# Substitutions in a nanobody designed against a TlpA family disulfide reductase

The target was a TlpA family protein disulfide reductase from Thermoactinomycetaceae, possibly a single domain of the full protein. Its site was mostly helical, formed by a stretch near the C-terminus and neighbouring residues from earlier in the chain.

Target sequence: MKATEFSLPDLSGKIHQLGNYRGQIVWLEFWVSWCAACQVSLSNRNVLYCSLNTREVAFLTINVTGREANPDRVRDFIKRAGFQFPVLCDRGTETYDAYNISSVPADVLITPQGEIHGIYDETVPLTSIIQEVGFLLSKS

Starting nanobody: QVQLVESGGGLVQAGGSLRLSCAASGFSGEIYLMAWYRQAPGKEREWVAAIFLGNGETKYADSVKGRFTISRDNAKNTVYLQMNSLKPEDTAVYYCYVFNLQRYWGQGTQVTVSA

A model of the two together, with the target as the first chain:
């Protein structure tokens, strides 16, 4: 299934388009700042992000701004946590809805060809997602 | 020092069997995935089989399903490819692949299946 295109600003205002990542595995995480499970998930992914080869795997997070109680707190949340990964800002819930995400945190793996490989909720261990990344890398 | 050592290749008649081994050593981190690829002369490298070391799940290319079995030695970072009912089109260099957040490829072992 082809992944829905998006064009979203990060916290600095830089626009990220899904199509610009062709040739890379794209790993998305959808999240909101008030969600405790998201905070744990992002912390674990931040450690991983610092070890990943970013030329082969683009790890991007999408803050679901339409589900934030106070979107202004997102910038401070990221600054206080010291997260190094990109934070993209959804337009309300537009991208969240287009990917049929029903809860956060949720991870999406997209192939170098722009097709959805899998969508994972919080019950899927991080190691399972890492294994799928390794498999996708072996095929490219 | 990271090493991937393939062994078990050779010449076999069609319908025969071979067992390939890949021993992985020198890795400082967790190995998440081991897989086999093959490359025939003049063709692109193609995936054959994979084993996910976290849960033991296995996957196979359609061309080898029912004939090849990937397995692991739990005491070692060693993975096997049991190849049964071999066909001449299985002739290729077989490569081991390891993923531990980085990609690693072995040097390959030749499998030749004569008609």
């Amino acid at each position: 299934m082809k992944a829905t295109e998006f064009s979203l600003p990060d916290l600095s205002g830089k626009i990220h388009q899904l199509g610009n990542y062709r040739g890379q595995i794209v790993w998305l995480e959808f999240w909101v700042s008030w969600c405790a499970a998201c905070q744990v998930s992002l912390s674990n992914r931040n450690v991983l992000y610092c070890s990943l080869n970013t030329r082969e795997v683009a790890f991007l997070t999408i803050n679901v701004t339409g589900r934030e109680a106070n979107p202004d707190r997102v910038r401070d949340f990221i600054k206080r946590a010291g997260f190094q990964f990109p934070v993209l800002c959804d337009r309300g819930t537009e991208t969240y809805d287009a990917y049929n995400i029903s809860s956060v945190p949720a991870d999406v793996l997209i192939t170098p060809q722009g097709e959805i490989h899998g969508i994972y909720d919080e019950t899927v261990p991080l190691t399972s997602i890492i294994q799928e990344v390794g498999f996708l890398l072996s095929k490219s | 020092q990271v090493q991937l050592v393939e062994s078990g290749g050779g010449l076999v008649q069609a319908g025969g069997s071979l067992r390939l081994s890949c021993a992985a050593s020198g890795f400082s981190g967790e190995i998440y995935l081991m897989a086999w690829y093959r490359q025939a002369p003049g063709k692109e490298r193609e995936w054959v089989a994979a084993i996910f070391l976290g849960n033991g799940e296995t996957k196979y290319a359609d061309s080898v399903k029912g004939r090849f079995t990937i397995s692991r030695d739990n005491a070692k970072n060693t993975v096997y490819l049991q190849m049964n009912s071999l066909k001449p089109e299985d002739t290729a260099v077989y490569y081991c692949y390891v993923f531990n957040l980085q990609r690693y490829w072995g040097q390959g072992t030749q499998v030749t299946v004569s008609a």

All structures and binding outcomes here were computed, and none was measured. Numbering is sequential along each chain and follows no antibody scheme.

In the starting design, the binder's CDR1, CDR2 and several framework residues lay along the target helix from T127 to K139, while CDR3 also reached target L48 and E56. Every substitution was made in the binder, and each variant was built on and compared with the running best, initially the starting design.

## K59E+L101Q

K59E+L101Q was predicted to weaken binding sharply. In CDR2, K59 had formed a salt bridge with target E132, and in CDR3, L101 had packed against target L48. The variant could not be placed reliably on the target. Like charges may have repelled, or polar glutamine may have suited a hydrophobic contact poorly, but the two effects could not be separated.

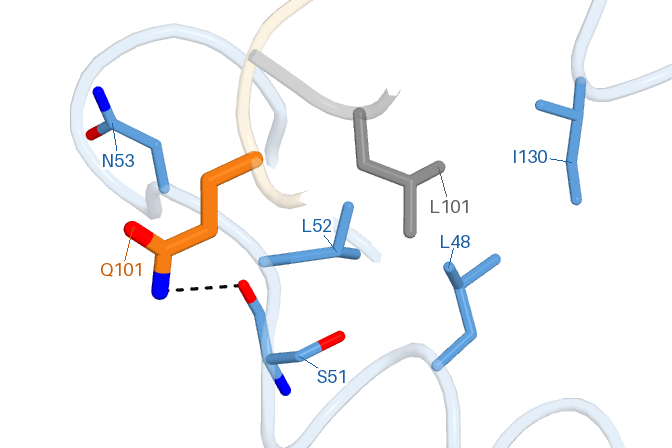
L101Q near target L48, S51 and L52, with the old side chain in gray, the new one in orange and target residues in blue. Throughout, dashed lines are the polar contacts of just the one model drawn; the text counts only contacts that most of the models share.

## A50R

A50R gave a predicted gain and became the running best. Both alanine and arginine at this CDR2 position packed against target F135. Arginine's long chain and flat, charged tip can lie against an aromatic ring, which may explain the advantage. The gain came even though binder K59 lost its salt bridge to target E132 and binder F99 lost contact with target V133.

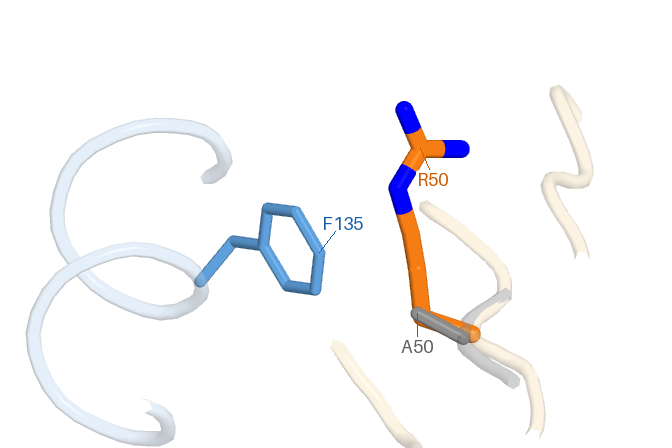
A50R beside target F135.

## Y32F+F52R

A large predicted loss followed Y32F+F52R. In CDR1, position 32 shifted from target I130 and Q131 to T127 and I130. In CDR2, F52 had packed on target Q131 and E132; arginine kept the Q131 contact, hydrogen-bonded to it and formed a salt bridge with E132. Binder G54, however, lost its backbone hydrogen bond to Q131. The new polar contacts evidently did not compensate, though neither substitution could be blamed individually.

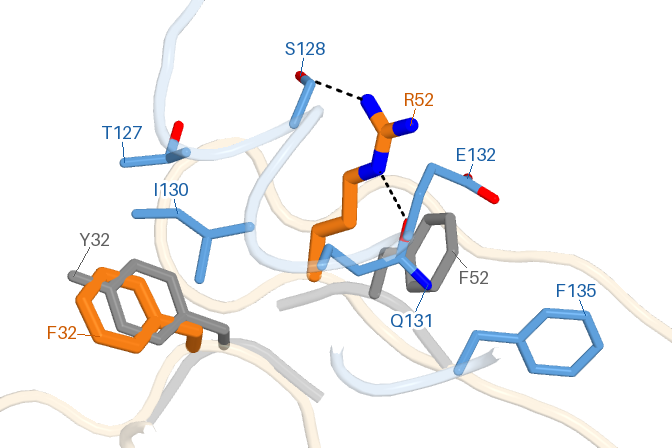
Y32F and F52R with target T127, I130, Q131 and E132.

## R50I

R50I was expected to hurt binding. Isoleucine still packed on target F135, but binder W47 lost that ring and binder F52 lost target E132. New packing of binder F99 on target V133 and binder R103 on target E56 did not offset the change. The branched side chain may have disturbed how its aromatic neighbours sat.

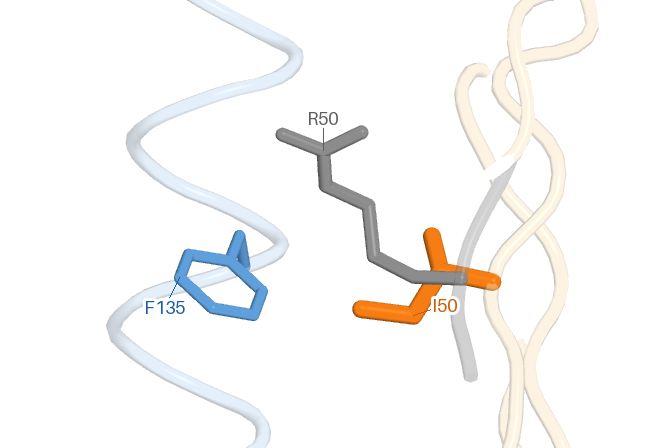
R50I beside target F135.

## R50L+G54T

Together, R50L+G54T were predicted to diminish binding greatly. R50 had rested on target F135, and the backbone of G54, also in CDR2, had hydrogen-bonded to target Q131. No dependable model of the complex emerged, so this variant could not show which substitution mattered.

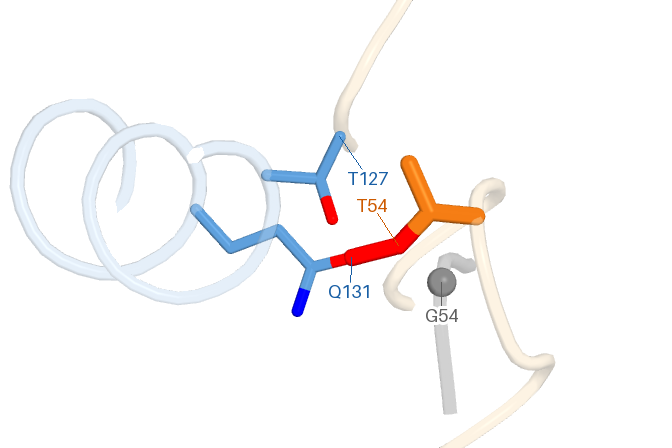
G54T near target T127 and Q131.

## L101I

Binding was predicted to weaken markedly with L101I. Leucine had packed against target L48 and L52, whereas the isoleucine variant had no well-defined placement. The two residues are equally large and both hydrophobic, but isoleucine branches nearer the backbone. This suggested that shape mattered at this patch.

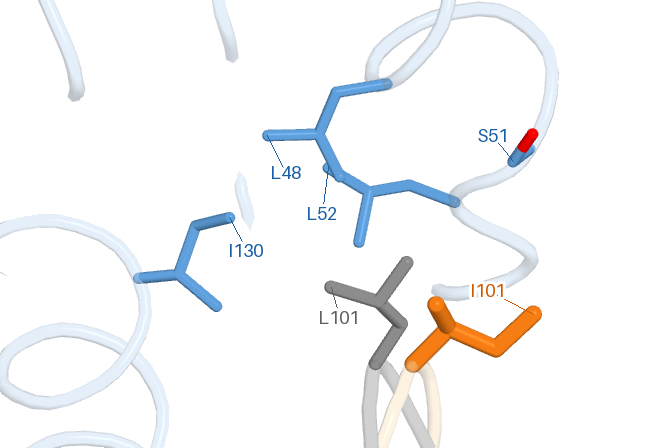
L101I near target L48, S51 and L52.

## R50L

R50L alone produced a large predicted loss. Leucine kept the contact with target F135 and binder Q102 gained a hydrogen bond to the backbone of target S51, but binder F52 again lost target E132. Hydrophobic bulk appeared to be a poor replacement for arginine. R50L could therefore have accounted for the earlier R50L+G54T result, leaving the effect of threonine unknown.

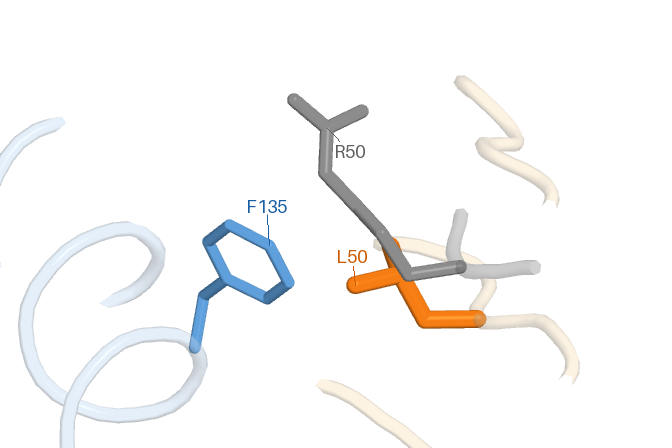
R50L beside target F135.

## E30P+G54V

E30P+G54V was predicted to boost binding, and both substitutions entered the running best. V54 preserved the backbone hydrogen bond to target Q131 and added packing on T127 and Q131, which glycine, lacking a side chain, had not supplied. Position 30 in CDR1 made no persistent target contact before or after, though proline might have stiffened the loop. The added packing was a plausible cause, but the credit belonged to the pair.

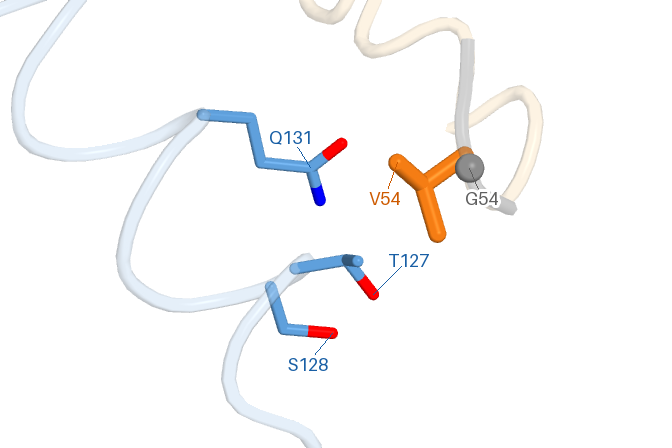
G54V with target T127, S128 and Q131.

## R50A

Restoring alanine with R50A was expected to hurt binding badly. Alanine still touched target F135, so the contacts alone did not explain the loss. Its methyl group presumably offered the ring much less than arginine had.

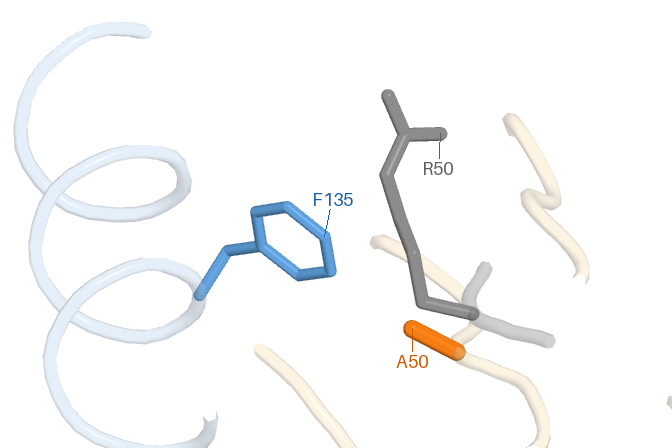
R50A beside target F135.

## Y32V

For Y32V, the prediction was a steep loss of binding. Tyrosine had spanned target T127, I130 and Q131, and the valine variant could not be positioned with confidence. A short, branched side chain probably could not cover successive turns of the helix as the ring had.

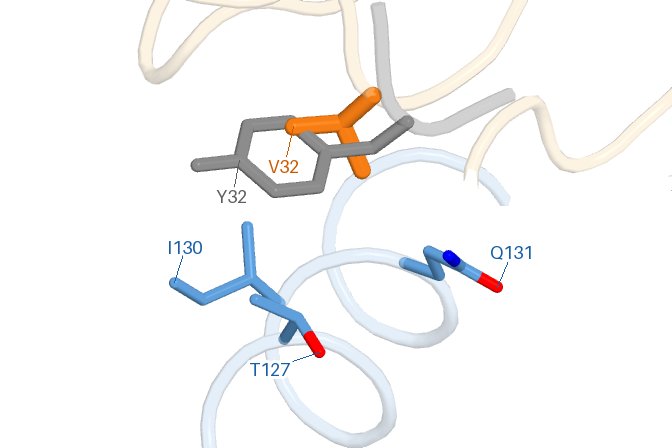
Y32V near target T127, I130 and Q131.

## F99L

F99L was predicted to weaken binding severely. This CDR3 phenylalanine had packed on target G134 and L137; with leucine, the arrangement of the complex became uncertain. Glycine leaves an open patch on a helix, and a flat ring may have covered it better than leucine could.

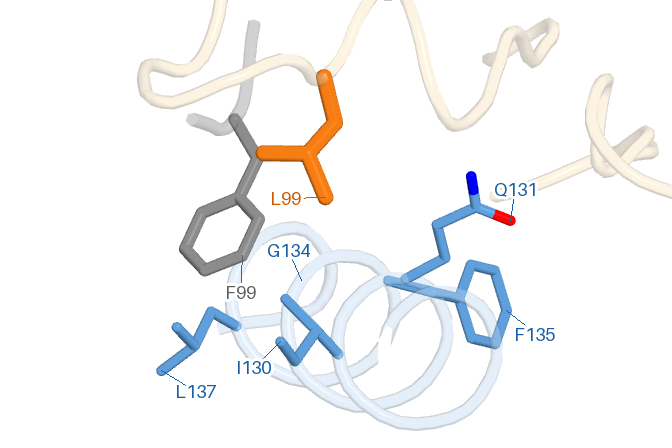
F99L near target I130, G134 and L137.

## F52L

F52L brought a large predicted loss. Phenylalanine had lain against target Q131 and E132, and the variant yielded no reliable binding geometry. Although these target residues have polar tips, their carbon chains can support a ring, and the smaller leucine may have covered them poorly.

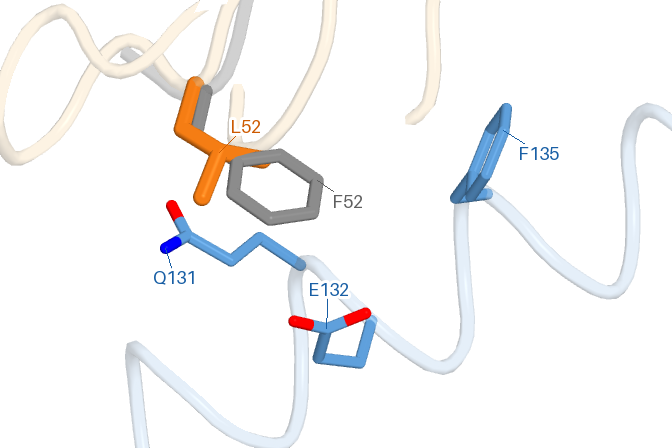
F52L near target Q131, E132 and F135, with the variant laid onto the earlier design's pose.

## F52W

F52W was predicted to diminish binding sharply. The complex could no longer be modelled convincingly, so it was unclear whether the packing on target Q131 and E132 survived. Aromatic character alone appeared insufficient, perhaps because tryptophan's double ring was too large for the space.

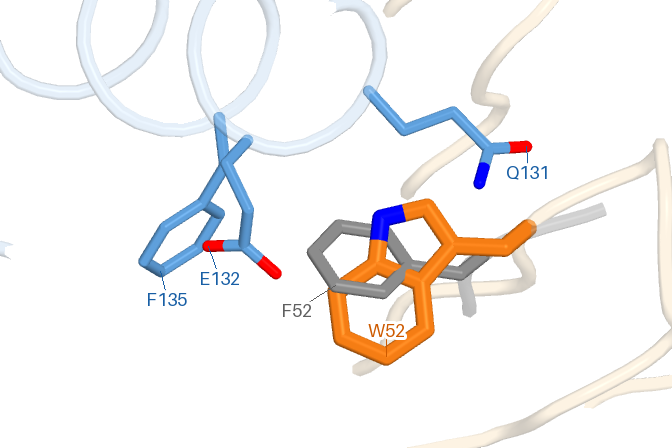
F52W near target Q131, E132 and F135.

## L33V

L33V was predicted to strengthen binding and was carried into the running best. In CDR1, leucine had packed on target G134 and F135, while valine packed on Q131 and G134. Two hydrogen bonds also appeared, from binder R45 to the backbone of target S138 and between the backbone of binder L53 and target Q131. The shorter side chain may have let the helix settle more snugly against the nanobody.

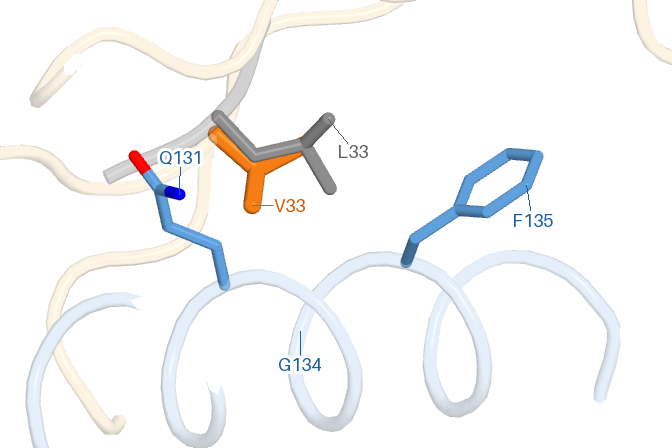
L33V with target Q131, G134 and F135.

## R50A with V33 present

On this background, R50A gave a large predicted loss. Alanine retained target F135, and binder K59 now touched it too. However, binder Y32 lost target T127, binder Y97 lost its packing on target G134, and binder R45 lost its hydrogen bond to target S138. These scattered changes suggested that arginine helped to seat the whole helix.

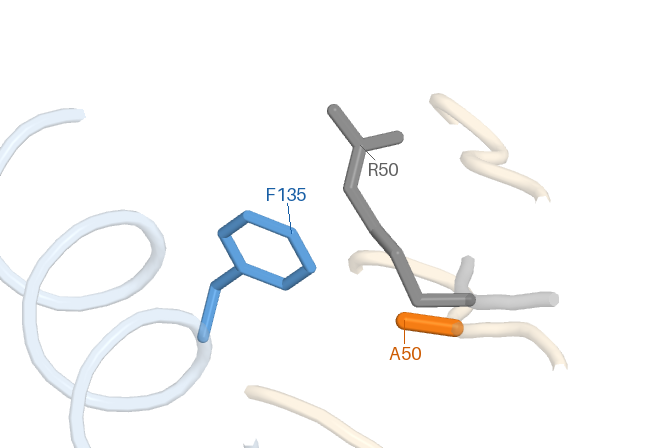
R50A beside target F135.

## F52G

F52G was expected to hurt binding greatly. Phenylalanine had by now packed on target Q131, E132 and F135, whereas glycine only grazed Q131. Binder R50 gained a salt bridge with E132 and binder N55 a hydrogen bond to Q131, but these apparently could not replace the surface the ring had covered.

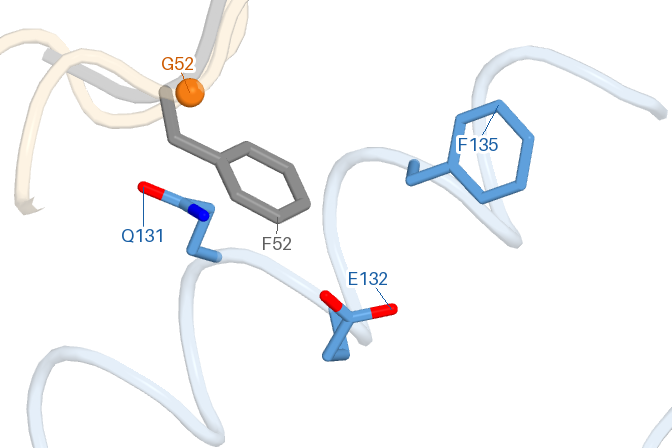
F52G near target Q131, E132 and F135.

## S28T+F52G

S28T+F52G was predicted to weaken binding substantially. Position 28 in CDR1 had no lasting target contact as either residue. G52 again scarcely reached target Q131, and binder R50 again paired with target E132. Binder Y32 lost target Q131, binder V33 lost target G134, and binder Y37 lost its hydrogen bond to the backbone of target K139. F52G alone had sufficed for a large predicted loss, and threonine did not rescue it.

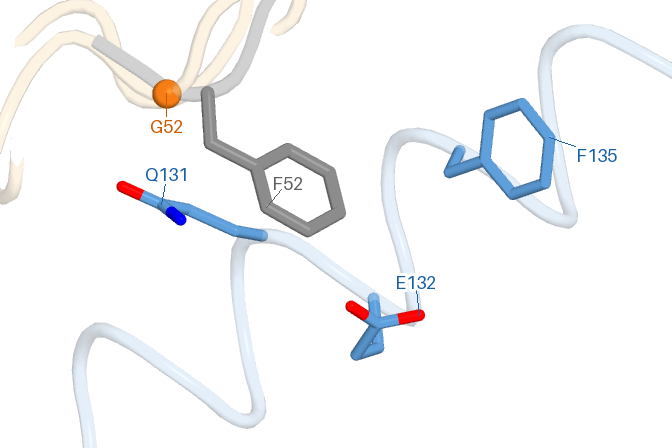
F52G near target Q131, E132 and F135.

## The final design

The best design overall carried E30P+L33V+A50R+G54V. It was predicted to bind far more strongly than the starting nanobody, and its interface was modelled with confidence.

Final nanobody: QVQLVESGGGLVQAGGSLRLSCAASGFSGPIYVMAWYRQAPGKEREWVARIFLVNGETKYADSVKGRFTISRDNAKNTVYLQMNSLKPEDTAVYYCYVFNLQRYWGQGTQVTVSA

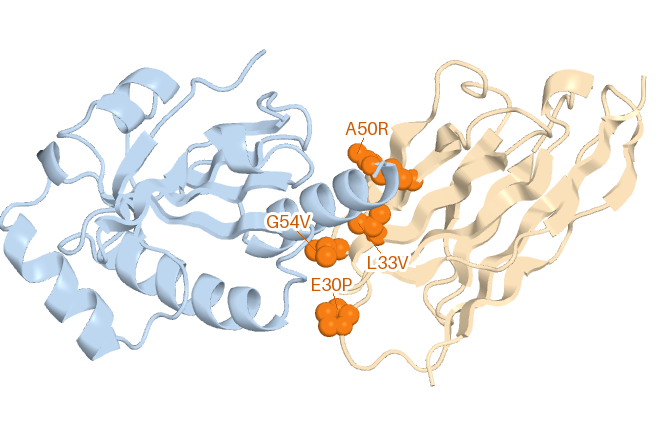
The whole final complex, with the target in pale blue, the binder in pale orange and side chains that differ from the start as orange spheres.

## What this target wants from a binder

The predictions favored close-fitting side chains along the target helix. Three binder aromatics were central: Y32 over target T127, I130 and Q131; F52 over Q131, E132 and F135; and F99 over G134 and L137. Arginine at binder position 50 was preferred against target F135, and leucine at 101 against target L48. Compact valine suited binder position 33, facing target Q131 and G134. Valine at 54 added packing on target T127 and Q131, though its predicted benefit was seen only alongside P30.

Polar contacts held the far end of the modelled helix. Binder Y37, R45 and Y97 hydrogen-bonded around target S138, and binder R103 formed a salt bridge with target E56. These positions were never varied, so their requirements remained untested.

The predictions disfavored shrinking any of the three central rings, enlarging F52, replacing R50 with an aliphatic residue, or changing the branching of L101. New salt bridges to target E132 never rescued a variant lacking F52, so the fit of that ring appeared to matter more than an added charge pair.